# Reading the surface of CopZ with a helical minibinder

A shallow protein surface poses a chemical problem: a binder must cover its nonpolar side chains while replacing the water that its backbone and charged groups give up. The target here is the copper chaperone CopZ from Bacillota, at a site where strands, loops and a helix meet. All structures and outcomes come from computational prediction, and real binding may differ.

Target sequence: MANLNMDFPIVGKIRSEQIASIEQAVQELPGVQKVRVDSEQNHVSVDYTPGLVTIQRMKEAIESQGCDVSDRGDD

Starting 90-residue binder: SRKLREMVRILYEIIDIVKRNPDPRQKRVQYRIGKAFDALVAVAVEGPSKDRQLDQALRKLERAARRYSDPRARRELVRKVREARRILAQ

The two are predicted to dock like this:
């Protein structure tokens, strides 16, 4: 089963008190293998199985914890 | 369906190529692979009314693949994405 790694850049600074709740909310999604909040690079890194979870579902989980995921700046 | 299974297989092959070939465009291509999988799931759940969205996702993936820096990996990626597009068009 192949995995993808996705970085979700966050608008603004990730607060230290948000880290555990973001990791928990994303980790609970079926198909997510690993989640890490990188406060230095200000993104949420997720390893997941495509087809078991969607990019939109992961974005929604992150945003439910008080962060805004930034646009990738693509078309 | 056989068509969708073949497309899944091709998308997994594309993931393998990307993972074996680090590149400044690697994350952009991974993003487009994820979007293509999301669109393929929509076709599987909602039927061929979503084929246009899947075709558009595959076109965006092809454009991202064409920007890969390593020319050998780029050729292999583009070839595989075009194969997926041909299967969708059948």
């Amino acid at each position: 089963m192949a995995n993808l790694n996705m970085d979700f850049p966050i608008v603004g600074k990730i607060r230290s008190e948000q880290i555990a709740s973001i990791e928990q909310a994303v980790q609970e999604l079926p198909g997510v293998q690993k989640v890490r909040v990188d406060s230095e690079q200000n993104h949420v890194s997720v390893d997941y199985t495509p087809g078991l979870v969607t990019i939109q579902r992961m974005k929604e989980a992150i945003e439910s914890q008080g962060c805004d995921v930034s646009d990738r700046g693509d078309d | 369906s056989r068509k969708l299974r073949e497309m899944v297989r091709i998308l997994y092959e594309i993931i393998d190529i990307v993972k074996r070939n680090p590149d400044p465009r690697q994350k952009r291509v991974q993003y487009r692979i994820g979007k293509a999988f999301d669109a393929l799931v929509a076709v599987a759940v909602e039927g061929p009314s979503k084929d246009r969205q899947l075709d558009q996702a595959l076109r965006k993936l092809e454009r991202a693949a064409r920007r890969y820096s390593d020319p050998r990996a780029r050729r292999e990626l583009v070839r595989k994405v075009r194969e997926a597009r041909r299967i969708l068009a059948q």

The binder's first helix lies against the target's N-terminal residues, while its second runs across target L4, M6, P50 and I55. Swaps always refer to the binder. Each variant is built on the current lead, initially the starting design, and compared with it.

## 1. I15V and R28E

Binder I15 packs against target A2 and L4, and R28 grazes target D74. With both swaps, predicted binding is improved, and this variant becomes the current lead.

V15 keeps the same partners and E28 makes no steady contact, but binder Y12 now rests on target P50 and binder Y31 hydrogen-bonds to target D75. The charge reversal may help neighbouring side chains settle, though neither swap is isolated.

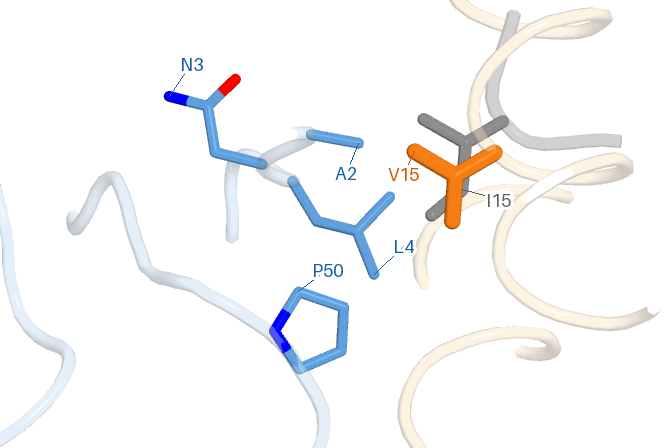
I15V beside target A2, L4 and P50, with the old side chain gray, the new one orange and target residues blue. In every panel, a dashed line is a polar contact in that particular model; the description keeps to bonds found in a majority of the models.

## 2. Y31R and G34A

Y31 covers target M6 and I55 and hydrogen-bonds to D75, while G34 skims target L4, Y48 and I55. The variant is a poorer predicted binder.

R31 keeps M6 and reaches the backbone of target G73, but gives up I55 and D75. A34 presses on I55. Losing the broad ring, crowding a close approach, or both could be responsible.

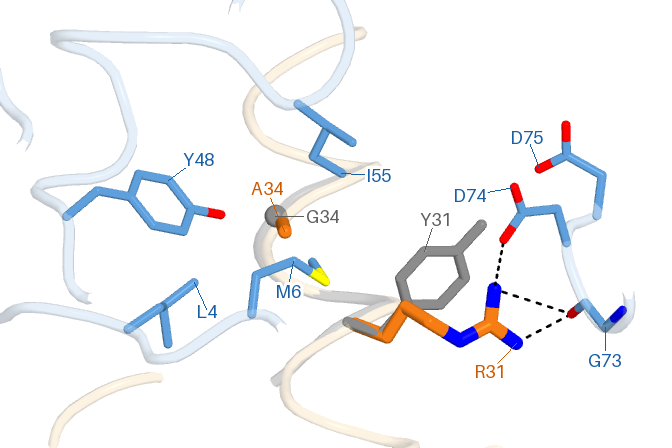
Y31R and G34A with target M6, I55, G73 and D75.

## 3. K27S, F37S and D38H

K27 bonds to target N5 and D7, and F37 lies on target P50. D38 packs against target T54 and I55 and hydrogen-bonds to the backbone of I55 and Q56. Predicted binding is sharply reduced.

The model cannot place this variant reliably, so its contacts are unknown. Removing several anchors together may be too much.

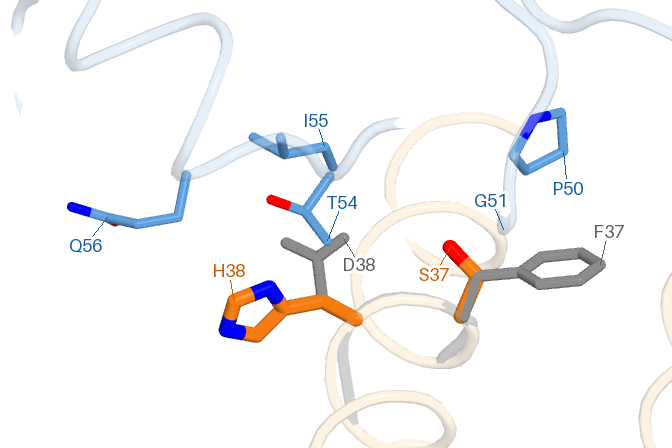
D38H and F37S, overlaid on the earlier design's pose, near target P50, T54, I55 and Q56.

## 4. E28R, K35R and V41F

E28 has no steady partner, K35 lies on target I55 and pairs with D75, and V41 brushes target G51 and T54. Together the swaps reduce predicted binding.

F41 packs on T54 and R28 grazes D75. R35 keeps I55 without the salt bridge, and binder Y31 also loses its bond to D75. A weaker hold on the target's acidic tail is a plausible cause.

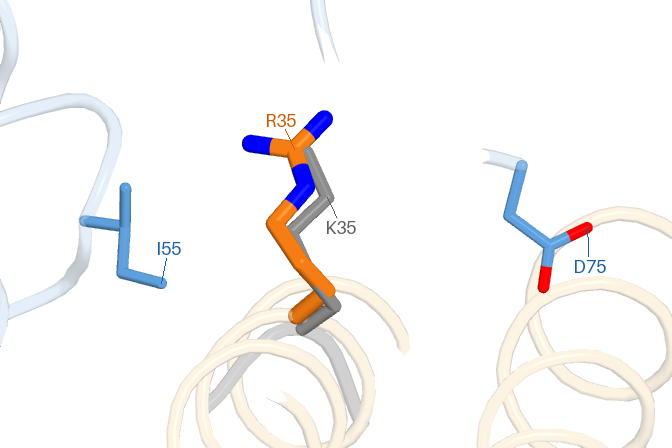
K35R beside target I55 and D75.

## 5. K19H and Q30L

K19 hydrogen-bonds to target N3, while Q30 packs on target L4 and bonds to the backbone of N5. The result is a much poorer predicted binder.

H19 and L30 make only glancing contact. Binder K27 also loses target N5, and binder I33 loses L4, suggesting that the whole grip on this strand loosens.

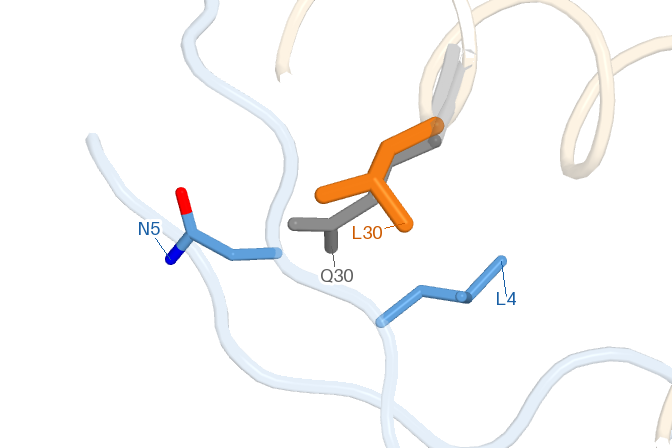
Q30L next to target L4 and N5.

## 6. E28R and V41E

E28 faces no steady partner, and V41 only skims target G51 and T54. Predicted binding is reduced.

E41 forms a salt bridge with target R57, while R28 finds nothing. Binder Y12 leaves target P50, and binder K60 loses its bond to the backbone of target D75. The added ion pair evidently does not ensure a net gain.

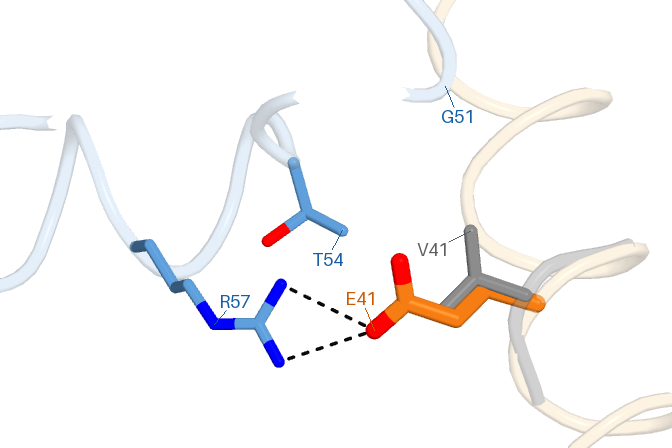
V41E with target G51, T54 and R57.

## 7. D16E, Q30K and V41E

D16 grazes target A2, Q30 engages target L4 and N5, and V41 sits lightly by target G51 and T54. These swaps leave predicted binding essentially unchanged.

E16 stays peripheral, and K30 keeps L4 but drops the N5 bond. E41 again pairs with target R57, and binder E28 with target R72, so gains may offset losses. Tolerance of V41E here casts suspicion on E28R in variant 6.

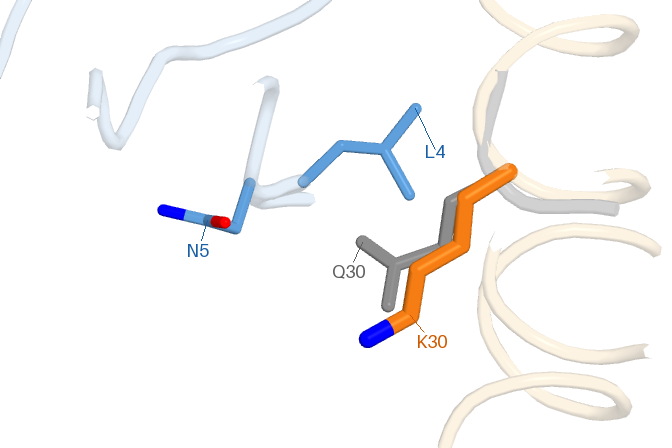
Q30K alongside target L4 and N5.

## 8. Y12F, K27M and R32K

Y12 packs on target P50 and bonds to its backbone. K27 engages target N5 and D7, and R32 pairs with target D74 and D75. Predicted binding is about the same.

F12 covers target M1 and P50, M27 lies along N5, M6 and D7, and K32 keeps D74. Packing seems able to replace polar bonds at 12 and 27, while position 32 stays positive.

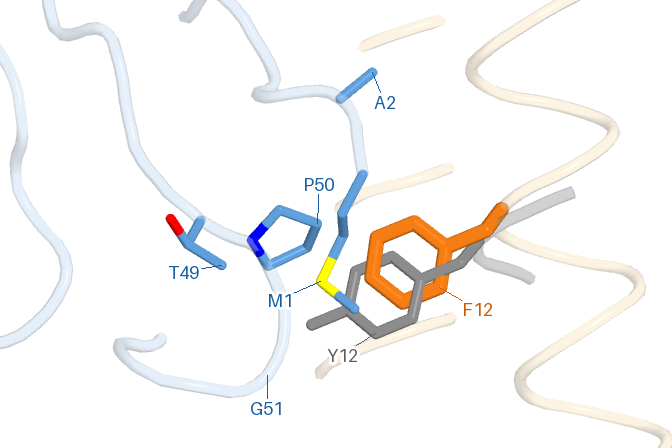
Y12F near target M1, A2 and P50.

## 9. V15I and D55E

V15 contacts target A2 and L4, whereas binder D55, on the third helix, has no steady target partner. The variant is neither a better nor a poorer predicted binder.

I15 touches the same residues, and E55 stays unengaged. Either branched side chain seems to fit at 15, which suggests that R28E mattered more in variant 1.

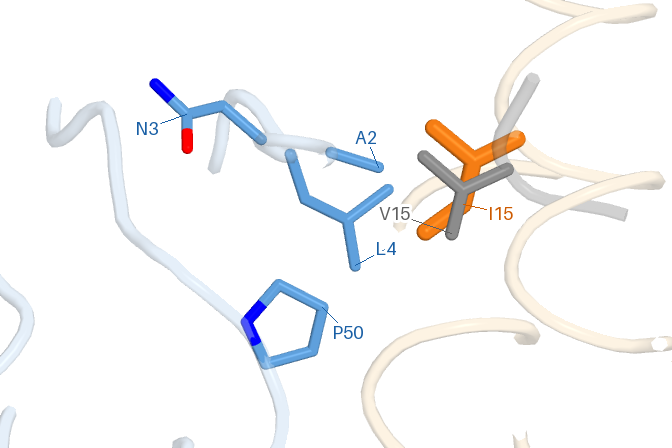
V15I against target A2 and L4.

## 10. Y31R, K35R and D38I

All the old residues pack on target I55. Y31 and K35 also bond to target D75, and D38 to the backbone of I55 and Q56. A large reduction in predicted binding follows.

No dependable pose emerges. Isoleucine's side chain cannot hydrogen-bond as aspartate does, but the other swaps both occur in poorer variants and may contribute.

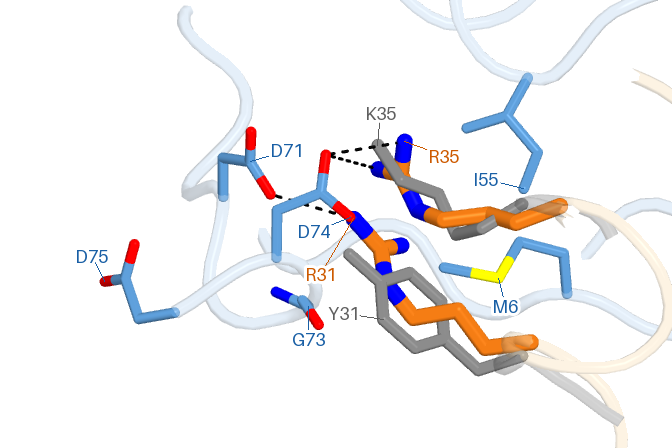
Y31R and K35R with target M6, I55, D74 and D75.

## 11. D16T, R32E and K60R

D16 brushes target A2, R32 pairs with target D74 and D75, and K60 bonds to the backbone of D75. This combination is a poorer predicted binder.

T16 remains marginal and R60 gains a salt bridge to D75, but E32 disengages and binder Y31 loses its D75 bond. The acidic tail probably repels a carboxylate at 32.

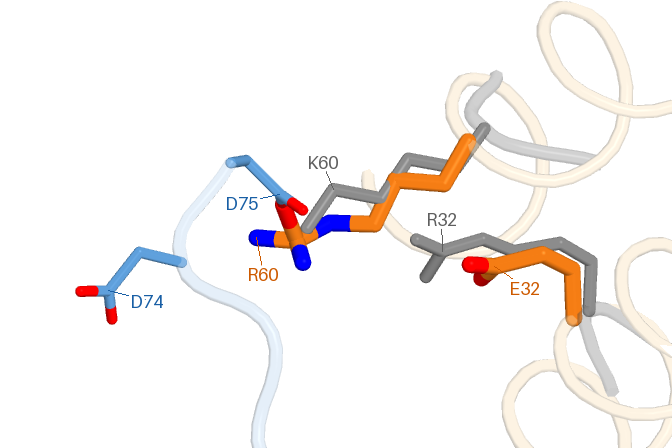
R32E and K60R by target D74 and D75.

## 12. K19N, R25G and V41H

K19 hydrogen-bonds to target N3, R25 has no steady contact, and V41 grazes target G51 and T54. The variant is a better predicted binder and takes over as the current lead.

N19 bonds to the backbone of N3, H41 packs on T54, and G25 stays unengaged. Binder E28 pairs with target R72, despite lying near D74, while binder Q30 loses its N5 bond. A closer fit at the edges may explain the gain, which no single swap can claim.

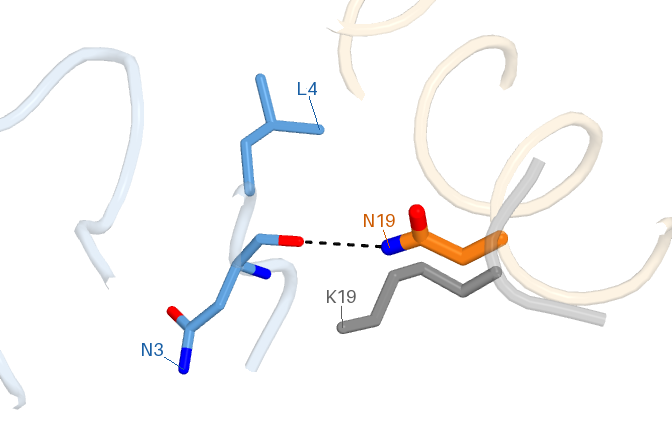
K19N beside target N3 and L4.

## 13. Q30V and G34V

Q30 packs on target L4, and G34 lies just off target L4, Y48 and I55. Predicted binding is greatly reduced.

V30 keeps L4, and V34 presses on Y48 and I55. Binder K35 loses I55, and binder D38 loses the backbone of target Q56. Bulk at 34 probably props the helix away, and valine's weak helix preference may add to the cost.

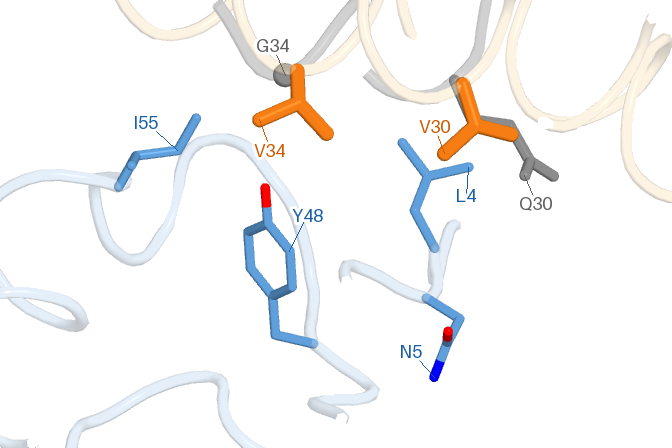
G34V and Q30V among target L4, N5, Y48 and I55.

## 14. R32P and I33V

R32 pairs with target D74 and D75 and bonds to the D74 backbone, while I33 packs on target L4. These swaps give a far poorer predicted binder.

V33 retains L4, but P32 has no steady contact, and binder E28 loses target R72. Proline removes the charge and probably distorts the main binding helix.

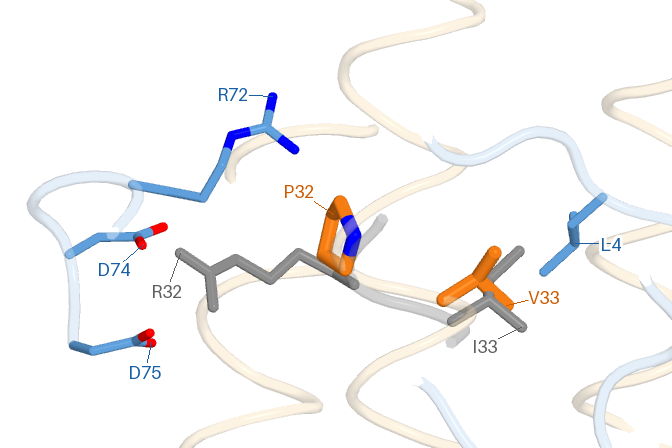
R32P and I33V with target L4, R72, D74 and D75.

## 15. I33F, K35Y and D38H

I33 rests on target L4 and K35 on target I55, while D38 bonds to the backbone of I55 and Q56. Predicted binding is reduced.

F33 adds target P50 and Y35 adds target M6, but H38 merely packs on I55. The extra aromatic contact apparently fails to repay the lost backbone bonds.

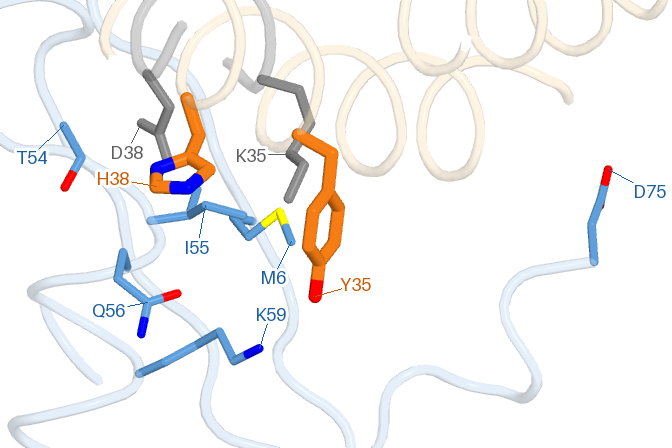
D38H and K35Y near target M6, T54, I55 and Q56.

## 16. V15I and E28R

V15 touches target A2 and L4, and E28 pairs with target R72. The pair of swaps reduces predicted binding.

I15 extends to target P50, which binder Y12 loses, and R28 finds no steady partner. Since V15I was tolerated in variant 9, the likelier cause is exchanging an attraction to R72 for a like charge.

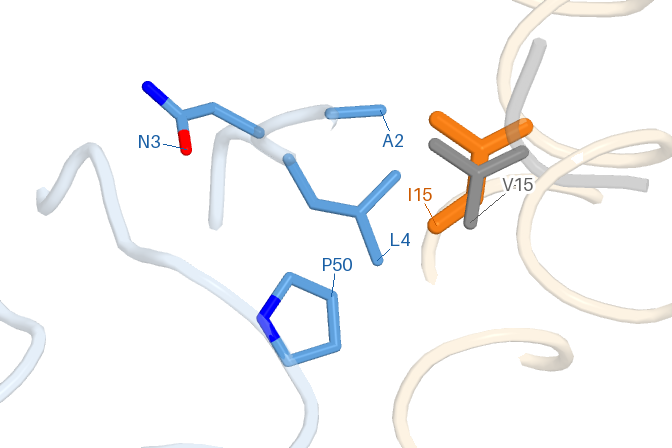
V15I with target A2, L4 and P50.

## 17. K27Y and E28Y

K27 hydrogen-bonds to target N5, and E28 forms a salt bridge with target R72. Here predicted binding is steeply reduced.

Neither tyrosine makes steady contact, and binder Y31 stops packing on target D75. Methionine was tolerated at 27, so the trouble may be the rigid rings or the lost charge at 28.

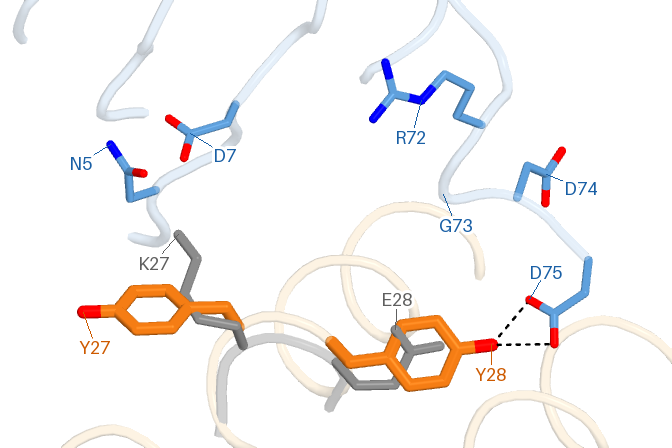
E28Y and K27Y near target N5, D7, R72 and D74.

## 18. E28N, R32K and F37Q

E28 pairs with target R72, R32 holds target D74 and D75, and F37 covers target P50 and G51. The variant is a markedly poorer predicted binder.

N28 disengages, K32 holds only D75, and Q37 keeps only P50. R32K was tolerated in variant 8, so the lost acid and aromatic ring are the stronger suspects.

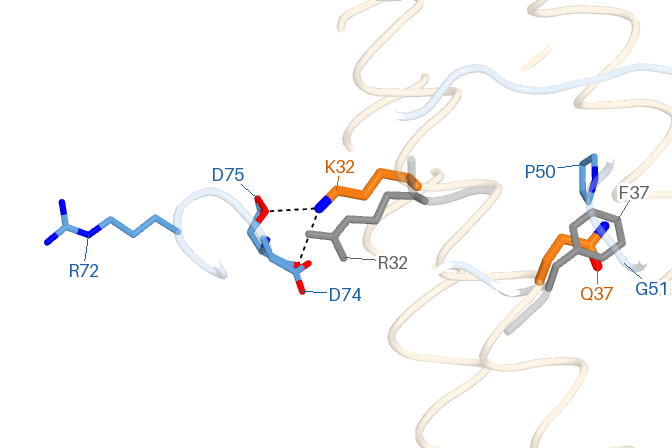
R32K and F37Q with target P50, G51, D74 and D75.

## 19. Y31M and K35T

Y31 packs on target M6, R72 and D75 and hydrogen-bonds to D75, while K35 lies on target I55. With these swaps, predicted binding is reduced.

M31 retains only M6, T35 scarcely reaches I55, and binder E28 loses target R72. Methionine lacks tyrosine's flat face and hydroxyl, and threonine is probably too short.

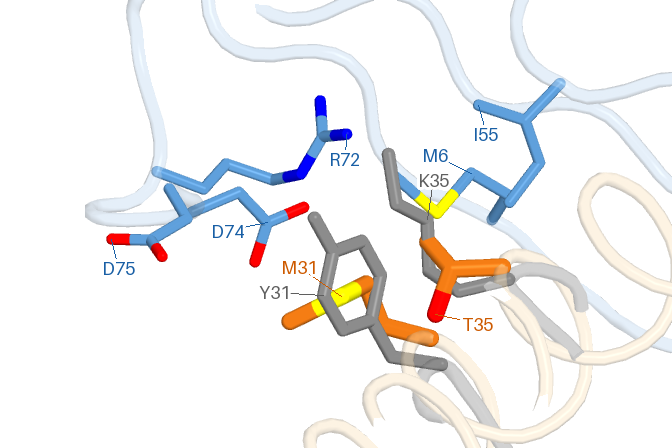
Y31M and K35T beside target M6, I55, R72 and D75.

## What CopZ asks of a binder

The best design overall is variant 12, which carries I15V, K19N, R25G, R28E and V41H. It has a confidently modelled interface and is a far better predicted binder than the start.

Final sequence: SRKLREMVRILYEIVDIVNRNPDPGQKEVQYRIGKAFDALHAVAVEGPSKDRQLDQALRKLERAARRYSDPRARRELVRKVREARRILAQ

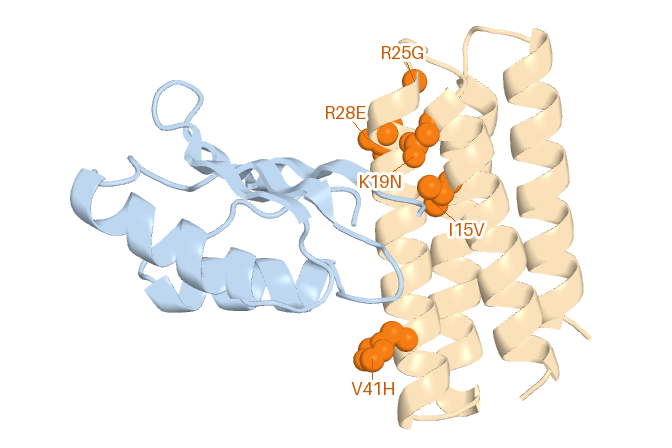
The whole final complex, with the target pale blue, the binder pale orange and side chains that differ from the start as orange spheres.

Most swaps came in groups, so the preferences of single positions are inferred. The predictions favor an unbroken second helix with glycine at 34, where it passes close to target Y48 and I55. Around it, binder V15, Q30 and I33 cover target L4, aromatic rings at 12 and 37 cover target P50, and the long K35 side chain lies on target I55. Binder Y31 joins packing on target M6 with a hydrogen bond to D75.

Among polar groups, the predictions favor aspartate at 38 for the backbone of target I55 and Q56, glutamate at 28 for target R72, and a positive side chain at 32 for target D74 and D75. Binder N19 and H41 suit the edges at target N3 and T54, while positions 15 and 27 allow some variation.

The changes to avoid are bulk at 34, proline or an acid at 32, arginine at 28, loss of the rings at 31 and 37, and trading the backbone bonds at 38 for extra packing.